The target is an NAD(P)-dependent oxidoreductase from Veillonella.

Target sequence: ELTQFDVVVNATSAFTPDMYHLPADLTLLLVKALANTNTRLIAIGGAGSLYVDEDHTVELNDTPEFPPEFLVRSKTHGKSDDILRKFSNVDWTMFTPPPILDAEGPESNDYILGNENVILNKEGKPYLSYATFAQILVDEINNHKFGRQRFTAVQN

Starting minibinder: MTKEELKKLFEDIFKEIIIPDDFLDNRDEEEEKEDEAYVFIIAIKRKDGEISAGVPYDEDSISELLN

Predicted structure:
């Protein structure tokens, strides 16, 4: 029944340790349901999975600055990324927000898109408001720019 | 629904699923996530320039989402 839709967005968060596996479990179920179909899957990623090095061997959650109380949650959520990348027969996109998110910041058309790495805005900050986050997500739903890619964004 | 309405829907979803910036750099944090998880699976269909969006499940349970 999901195959009757054009796009499915998975925006799942887990807050207690016994549920940390849920985003990955749902991702696996969704990729199996959508395999070999034309329905897009857009997953909202966690900032901890963005890379900080050019060889893509060090994630933000591997750095000493990452809050240790969120490490297990972040690594477990990152299994969703691993699952998506294994399915070449699902039209997946992962939109991973930057580490500084602002619930009350303004919507802006002045933003920078990136792919696998943490990026910085003109002020040197990895910053995005929820309003701009939602704007970019809706634009990706409409424009299909990042098929089988992960992308991120920051705003000036 | 309009493009602006869809943006508002996702902005509201983000308020539910994102822990405020407090866990990275802020000491005014409010931990208001009383539930163990939030699941938002949003299915979108476009027809003749119109956008329809909704949840393809009932009362939220992972088991119910599968069947």
């Amino acid at each position: 029944e999901l195959t009757q839709f054009d796009v499915v967005v998975n925006a799942t968060s887990a807050f207690t340790p016994d549920m940390y596996h849920l985003p990955a479990d749902l991702t696996l179920l969704l990729v199996k349901a959508l395999a070999n179909t034309n329905t897009r899957l857009i997953a909202i990623g966690g900032a901890g999975s963005l890379y900080v090095d050019e060889d893509h061997t060090v994630e933000l959650n591997d750095t000493p600055e990452f809050p240790p109380e969120f490490l297990v949650r972040s690594k477990t959520h990152g299994k969703s990324d691993d699952i998506l990348r294994k399915f070449s027969n699902v039209d997946w996109t992962m939109f991973t927000p930057p580490p500084i998110l602002d619930a009350e910041g303004p919507e802006s058309n002045d933003y920078i898109l990136g792919n696998e790495n943490v990026i910085l805005n003109k002020e040197g900050k990895p910053y995005l408001s929820y309003a701009t986050f939602a704007q970019i997500l809706v634009d990706e739903i409409n424009n299909h720019k990042f098929g089988r890619q992960r992308f991120t964004a920051v705003q000036n | 629904m309009t493009k602006e309405e869809l943006k508002k829907l996702f902005e509201d979803i983000f308020k539910e699923i994102i822990i405020p910036d407090d866990f990275l750099d802020n000491r005014d944090e409010e931990e208001e996530k009383e539930d163990e998880a939030y699941v938002f699976i949003i299915a979108i269909k476009r027809k003749d320039g119109e956008i329809s969006a909704g949840v393809p499940y009932d009362e939220d349970s992972i088991s119910e989402l599968l069947n």

All structures and binding effects here are computed predictions, not laboratory measurements.

## Design 1: D21I and Y38A

The binder's Asp21 touches target Ile100 and Leu101, hydrogen-bonding to the latter's backbone. Its Tyr38 pairs backbones with target Ser13 and rests against Phe15. Does the binder attach better after D21I and Y38A?

Prediction: Yes, it attaches better, and this becomes the current lead.

Ile21 meets target Phe70 instead, a plausible match of nonpolar surfaces. Ala38 keeps both of the tyrosine's contacts, so the ring seems dispensable.

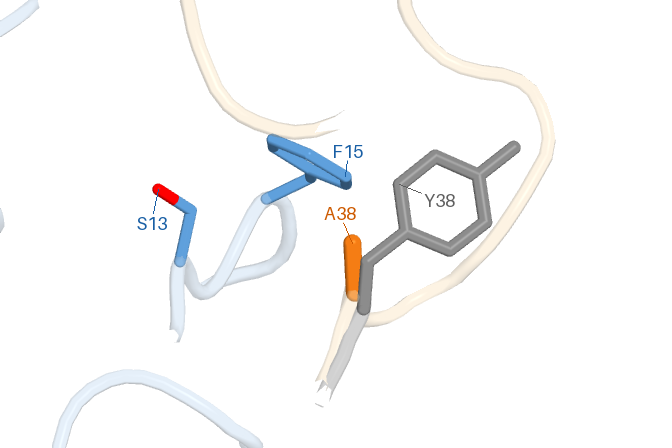
Y38A beside target Ser13 and Phe15, with the old side chain gray, the new one orange and target residues blue. These views use one predicted model apiece and draw its polar contacts as dashes; the discussion ignores those that don't recur across predictions.

## Design 2: I41V and R46I

On the binder's first strand, Ile41 touches target Leu30, while Arg46 hydrogen-bonds to target Asp6 and Ile141. Would I41V and R46I give a firmer hold?

Prediction: Yes, firmer. The current lead takes on both mutations.

Val41 contacts target Leu26, and Ile46 keeps the backbone bond to Asp6. The binder's Lys45 also gains contacts with target Gln4 and Phe5. Both new residues suit strands, and together they may seat this one better.

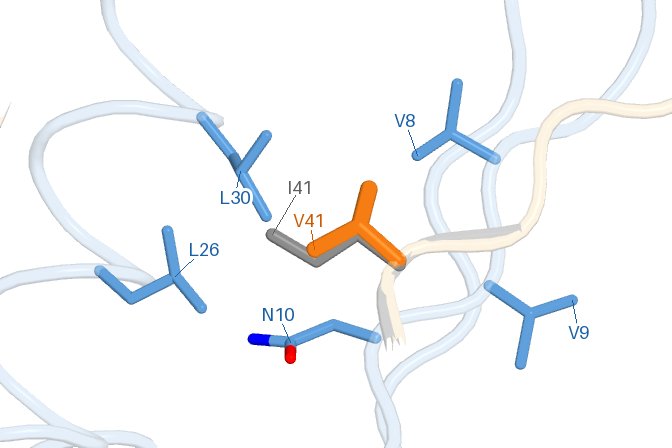
I41V with target Val8, Val9, Asn10, Leu26 and Leu30.

## Design 3: A38I, V39E and I42G

The binder's Ala38 and Ile42 pair backbones with target Ser13 and Val9, while Val39 grazes target Leu22, Leu26 and nearby residues. What is the outcome of A38I, V39E and I42G?

Prediction: A large reduction in binding, so the current lead stays.

The complex cannot be modelled reliably. Glycine may loosen the strand, and glutamate would put a charge near leucines, but neither effect is isolated.

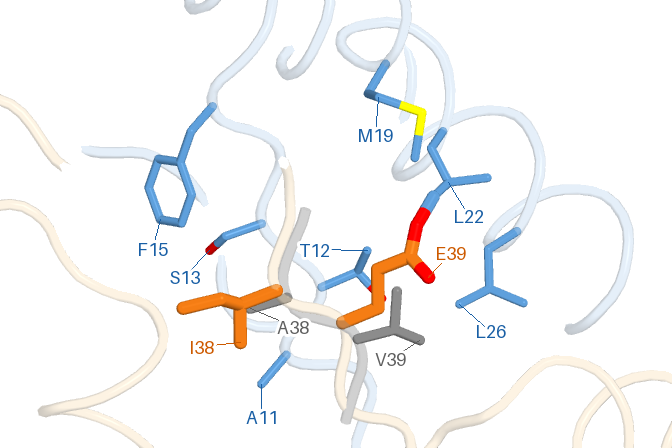
A38I and V39E among target residues including Ser13, Phe15, Leu22 and Leu26.

## Design 4: K15E, F40R and K45Y

The binder's Lys15 lies against target Tyr130, and its Phe40 pairs backbones with target Ala11. Its Lys45 contacts target Gln4 and Phe5 and forms a salt bridge with Asp6. Do K15E, F40R and K45Y make it less sticky?

Prediction: Yes, far less sticky. None is kept.

No dependable binding arrangement emerges. Tyrosine cannot replace the salt bridge, and K15E reverses a charge, but any of the mutations could contribute.

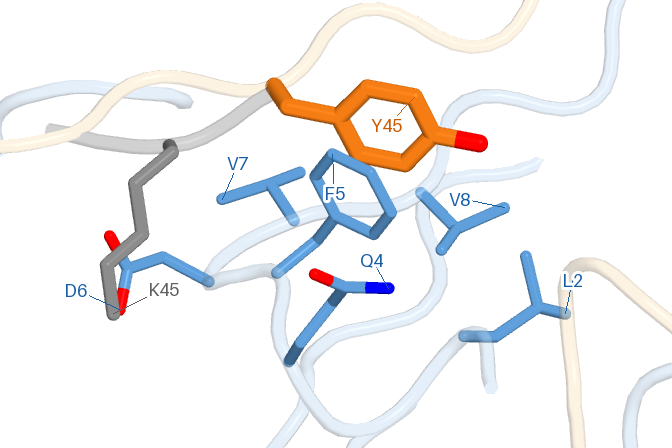
K45Y laid onto the earlier design's pose, near target Gln4, Phe5 and Asp6.

## Design 5: I44L and L65A

The binder's Ile44 pairs backbones with target Asp6 and Val7 and touches Ile141. Its Leu65, in the last helix, meets target Leu29. Do I44L and L65A enhance affinity, reduce it or leave it alone?

Prediction: Affinity-neutral, so the current lead stands.

Leu44 preserves the pairing and touches target Val7 and Ile141, as might be expected of a similar side chain. Ala65 gives up Leu29, suggesting that this contact matters little.

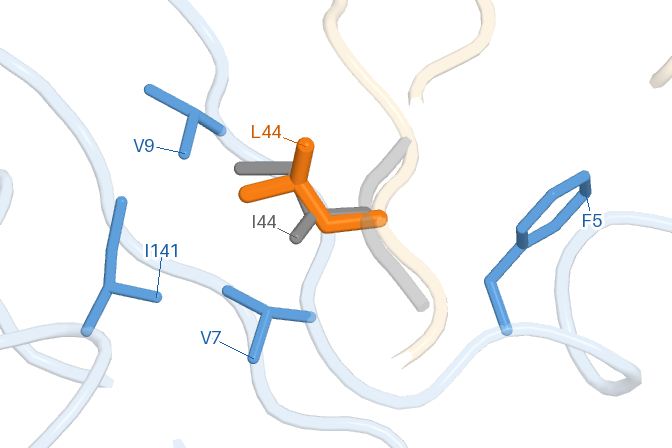
I44L with target Phe5, Val7, Val9 and Ile141.

## Design 6: F14Y and K33R

The binder's Phe14 nestles among target Ile44, Tyr130, Phe133 and Ala134, and its Lys33 touches target Phe15. Do F14Y and K33R improve attachment?

Prediction: No, it attaches less well, and both are dropped.

Arg33 still meets target Phe15, while Tyr14 loses target Ile44. The added hydroxyl may be unwelcome in this largely nonpolar pocket, though it is not tested alone.

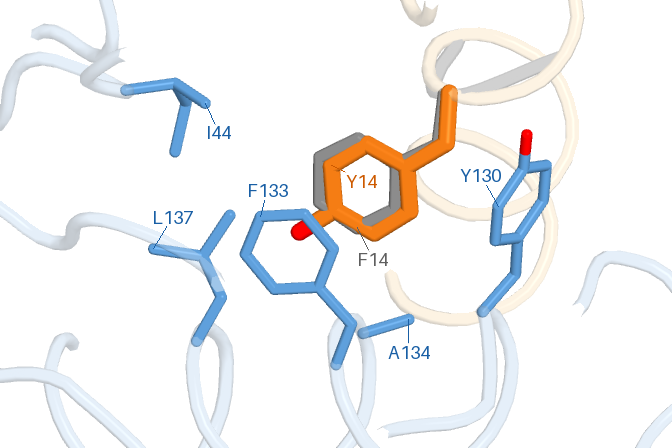
F14Y with target Ile44, Tyr130, Phe133, Ala134 and Leu137.

## Design 7: F10W, I17M and I19Q

The binder's Phe10 contacts target Val9, Leu137 and Ile141. Its Ile17 meets target Ala11 and Ser13, and its Ile19 meets target Phe15 and Phe70. Would F10W, I17M and I19Q tighten the hold?

Prediction: No, it holds about as firmly, leaving the current lead unchanged.

Trp10 trades target Ile141 for Ala11 and Ala134, Met17 reaches target Ile44, and Gln19 loses Phe70. These nonpolar gains and losses may cancel.

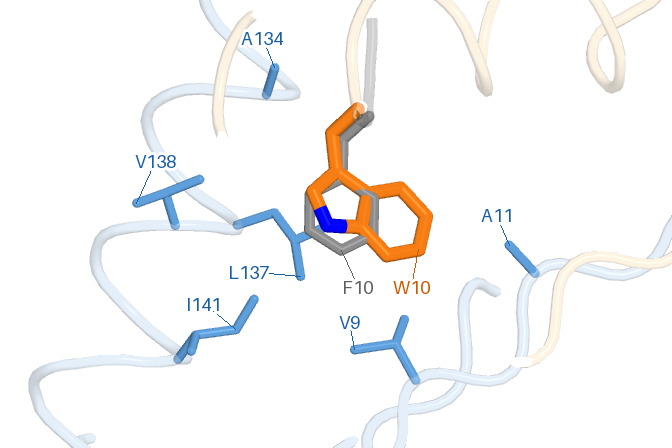
F10W among target residues including Val9, Ala11, Ala134, Leu137 and Ile141.

## Design 8: K3V and E36D

The binder's Lys3 touches target Val138. Its Glu36 pairs backbones with target Phe15 and Thr16, touches Met19 and sits near the like-charged Asp18. How do K3V and E36D affect binding?

Prediction: No meaningful shift, and neither is adopted.

Val3 only skims the target. Asp36 keeps both the backbone bonds and the unfavorable charge pairing, which may explain why little changes.

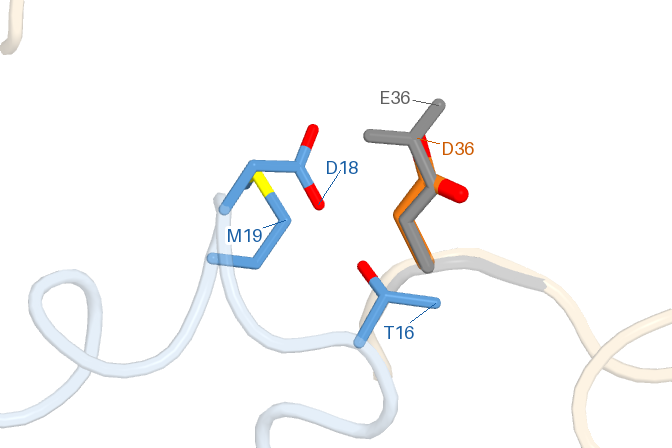
E36D with target Thr16, Asp18 and Met19.

## Design 9: E11M and A37L

The binder's Glu11 rests against target Tyr130 and Ala131, while Ala37 brushes the target loop around Ala14. Is the binder less sticky with E11M and A37L?

Prediction: No, about equally sticky. The current lead remains.

Leu37 contacts target Ala14 and Leu22, but Met11 loses Tyr130, and the binder's Glu36 loses its bond to target Thr16. Those losses may offset the added nonpolar contact.

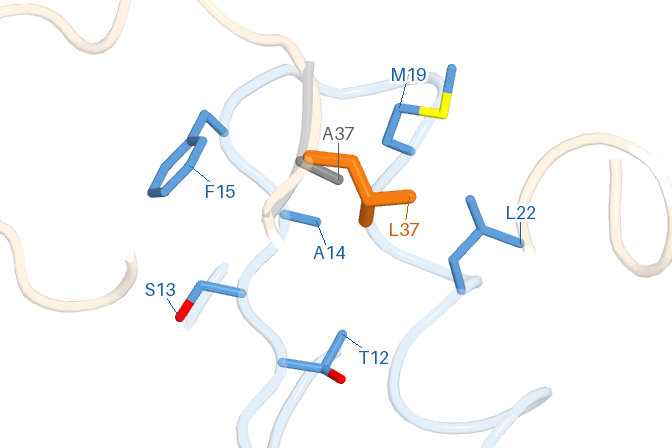
A37L among target residues including Ala14, Phe15, Met19 and Leu22.

## Design 10: I17T, E34H and F40R

The binder's Ile17 and Phe40 both touch target Ala11, and their backbones bond to target Ser13 and Ala11, respectively. Glu34 has no lasting contact. How would you classify I17T, E34H and F40R?

Prediction: Affinity-enhancing. All three enter the current lead.

Thr17 keeps the Ser13 bond, and His34 stays clear of the target. Arg40 retains Ala11 and adds a backbone bond to target Thr12, while the binder's Phe10 gains target Ala134 and Val138. A snugger fit may explain the gain, though credit cannot be divided. Evidently F40R, also in Design 4, is not always harmful.

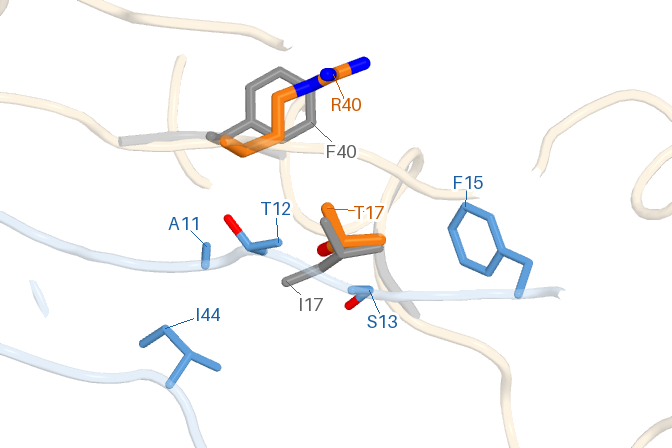
F40R and I17T with target Ala11, Thr12, Ser13, Phe15 and Ile44.

## Design 11: V39I and I42V

The binder's Val39 grazes target Thr12, Leu22 and Leu26, and its Ile42 pairs backbones with target Val9. Does it attach better after V39I and I42V?

Prediction: No, about as before, so neither is kept.

Ile39 makes fuller contact with target Leu22, to no evident benefit. Val42 preserves the pairing, probably because valine suits a strand much as isoleucine does.

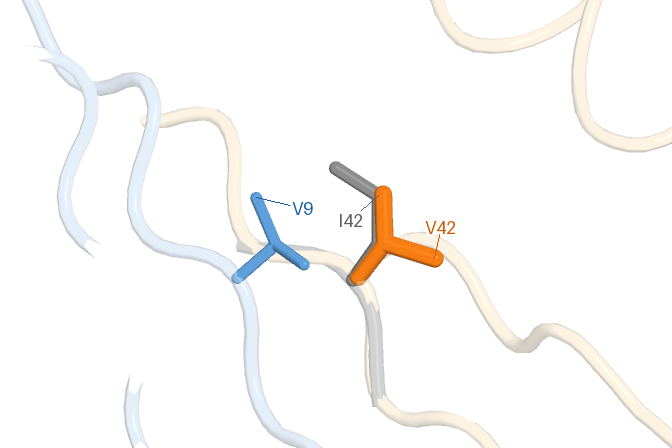
I42V beside target Val9.

## Design 12: I18A, F23P and E31R

The binder's Ile18 sits against target Leu101, Tyr130 and Phe133, whereas Phe23 and Glu31 make no consistent contact. Would I18A, F23P and E31R strengthen the grip?

Prediction: No, it grips less firmly. The current lead stays.

Ala18 reaches only Tyr130, and the other two positions remain out of contact. An underfilled hydrophobic patch is a likely cause, although proline could also alter the loop.

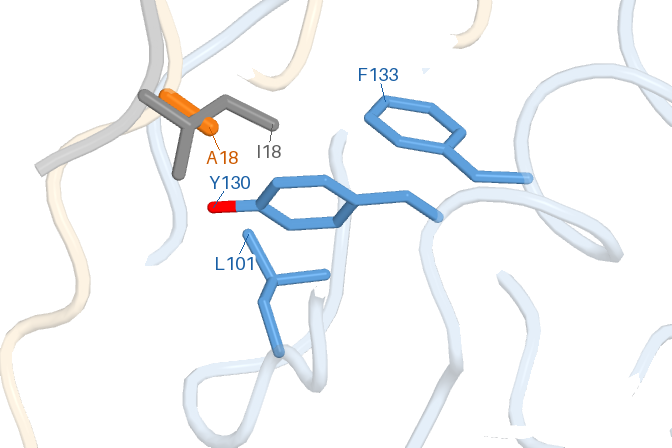
I18A with target Leu101, Tyr130 and Phe133.

## Design 13: K7I, I19P and I42L

The binder's Lys7 forms a salt bridge with target Glu107, hydrogen-bonds to Gln135 and touches Val138. Its Ile19 meets target Phe15 and Phe70, and Ile42 pairs with target Val9. What follows from K7I, I19P and I42L?

Prediction: A reduction in binding, and all three are discarded.

Ile7 gains target Ala134 but forfeits both polar bonds, a plausible cost. Pro19 swaps target Phe70 for Arg73, which may also matter, while Leu42 keeps its pairing.

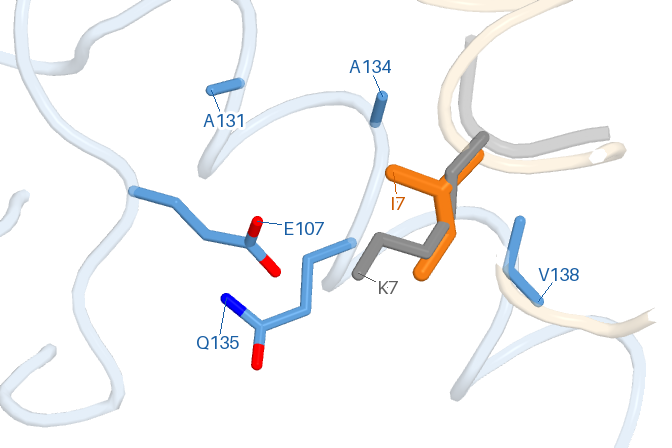
K7I with target Glu107, Ala131, Ala134, Gln135 and Val138.

## Design 14: R27D and G54I

Neither Arg27, in the binder's second helix, nor Gly54, in its second strand, consistently touches the target. Do R27D and G54I make it less sticky?

Prediction: Yes, less sticky, so the current lead holds.

Neither replacement engages the target, yet the binder's Val41, Ile44 and Ile51 lose contacts with target Asn10, Val7 and Ile141. The effect seems indirect, perhaps because a bulky residue at 54 shifts the strands.

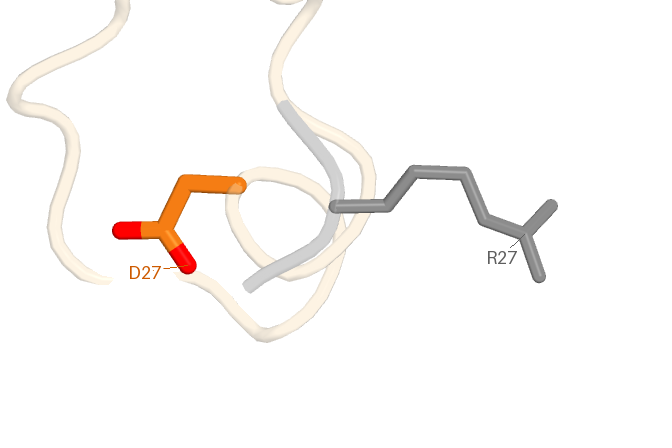
R27D, with the old binder laid onto the new pose and no target residue close enough to draw.

## Design 15: E16F and E64D

The binder's Glu16 and Glu64 only skim target Phe15 and Glu1, respectively. Where do E16F and E64D fall: enhancing, reducing or neutral?

Prediction: Affinity-reducing. Neither is carried forward.

Both new residues remain marginal to the interface. The binder's Ile18 loses target Tyr130, but the contacts offer no clear explanation.

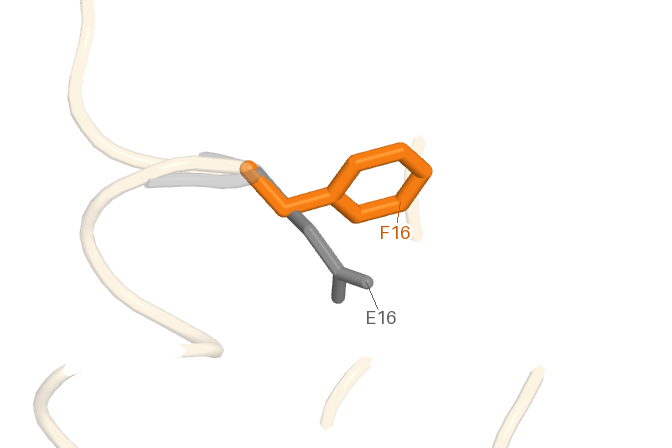
E16F, with no target residue near enough to show.

## Design 16: I42V and G54I

The binder's Ile42 pairs backbones with target Val9, while Gly54 makes no lasting contact. Does combining I42V and G54I improve attachment?

Prediction: No, it attaches less well, and the current lead is retained.

Val42 keeps its pairing and seemed harmless in Design 11, so suspicion falls on G54I. As in Design 14, the binder's Ile44 and Ile51 lose target Val7 and Ile141, consistent with crowding within the binder.

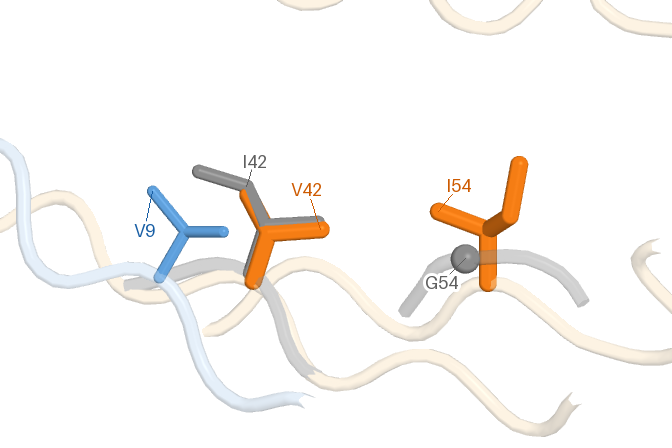
I42V and G54I, with target Val9.

## Design 17: K15E and I18R

The binder's Lys15 and Ile18 both touch target Tyr130, and Ile18 also meets Leu101 and Phe133. Would K15E and I18R give a firmer hold?

Prediction: No, a far weaker one. Both are dropped.

Both new residues all but lose Tyr130, and Arg18 leaves Leu101 and Phe133. Arginine probably suits this hydrophobic patch poorly, but K15E also features in Design 4's large decline and may share the blame.

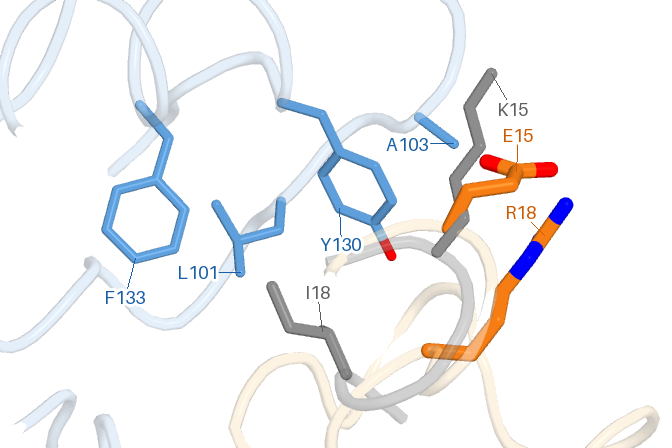
I18R and K15E with target Leu101, Ala103, Tyr130 and Phe133.

## Design 18: K7L and D35N

The binder's Lys7 bonds to target Glu107 and Gln135, while its Asp35 brushes target Phe15 and Thr16. What do K7L and D35N do to binding?

Prediction: A large reduction, so the current lead stands.

Leu7 contacts target Ala134, Gln135 and Val138 but makes neither polar bond, and the binder's Lys3 loses its salt bridge to target Asp139. Asn35 stays peripheral. As in Design 13, nonpolar contact seems a poor substitute for the lysine, though D35N may contribute.

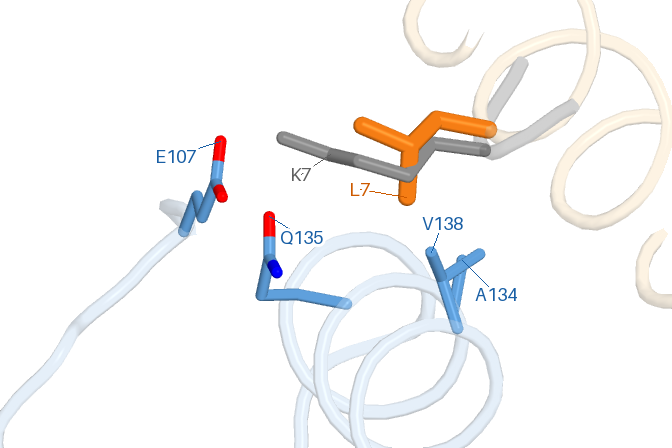
K7L with target Glu107, Ala134, Gln135 and Val138.

## What the predictions favor

The best overall is Design 10, carrying I17T, D21I, E34H, Y38A, F40R, I41V and R46I. It is predicted to bind far better than the starting binder, with a confidently modelled interface.

Final sequence: MTKEELKKLFEDIFKETIIPIDFLDNRDEEEEKHDEAAVRVIAIKIKDGEISAGVPYDEDSISELLN

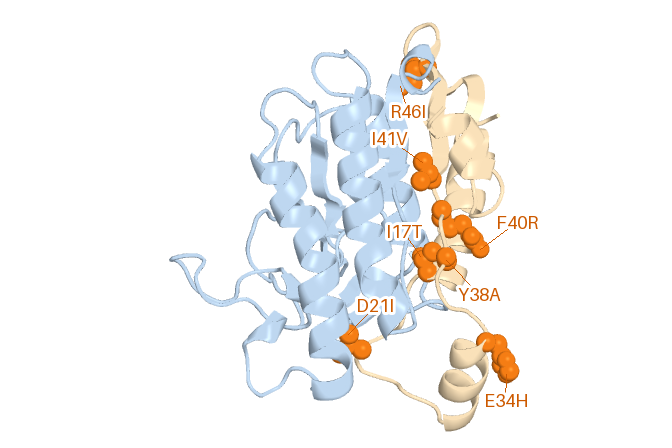
The final complex, with the target pale blue, the binder pale orange and the changed side chains as orange spheres.

The predictions favor hydrophobic side chains at binder positions 10, 14 and 18, covering the target surface formed by Leu101, Tyr130, Phe133, Ala134 and Leu137. Isoleucines at 19 and 21 extend that cover to target Phe70. Alongside, they favor lysine at 7, facing target Glu107 and Gln135, and at 15, against target Tyr130.

Binder residues 36 to 46 supply backbone hydrogen bonds along target Asp6 to Thr16. Alanine suffices at 38, arginine fits at 40, and strand-friendly nonpolar residues suit 41, 42, 44 and 46.

Since every mutation is tested in company, the cautions are inferences. The predictions argue against a small or charged residue at binder position 18, tyrosine at 14, glutamate at 15, a nonpolar residue at 7 and a bulky replacement for Gly54. They also disfavor the combination that puts isoleucine at 38, glutamate at 39 and glycine at 42.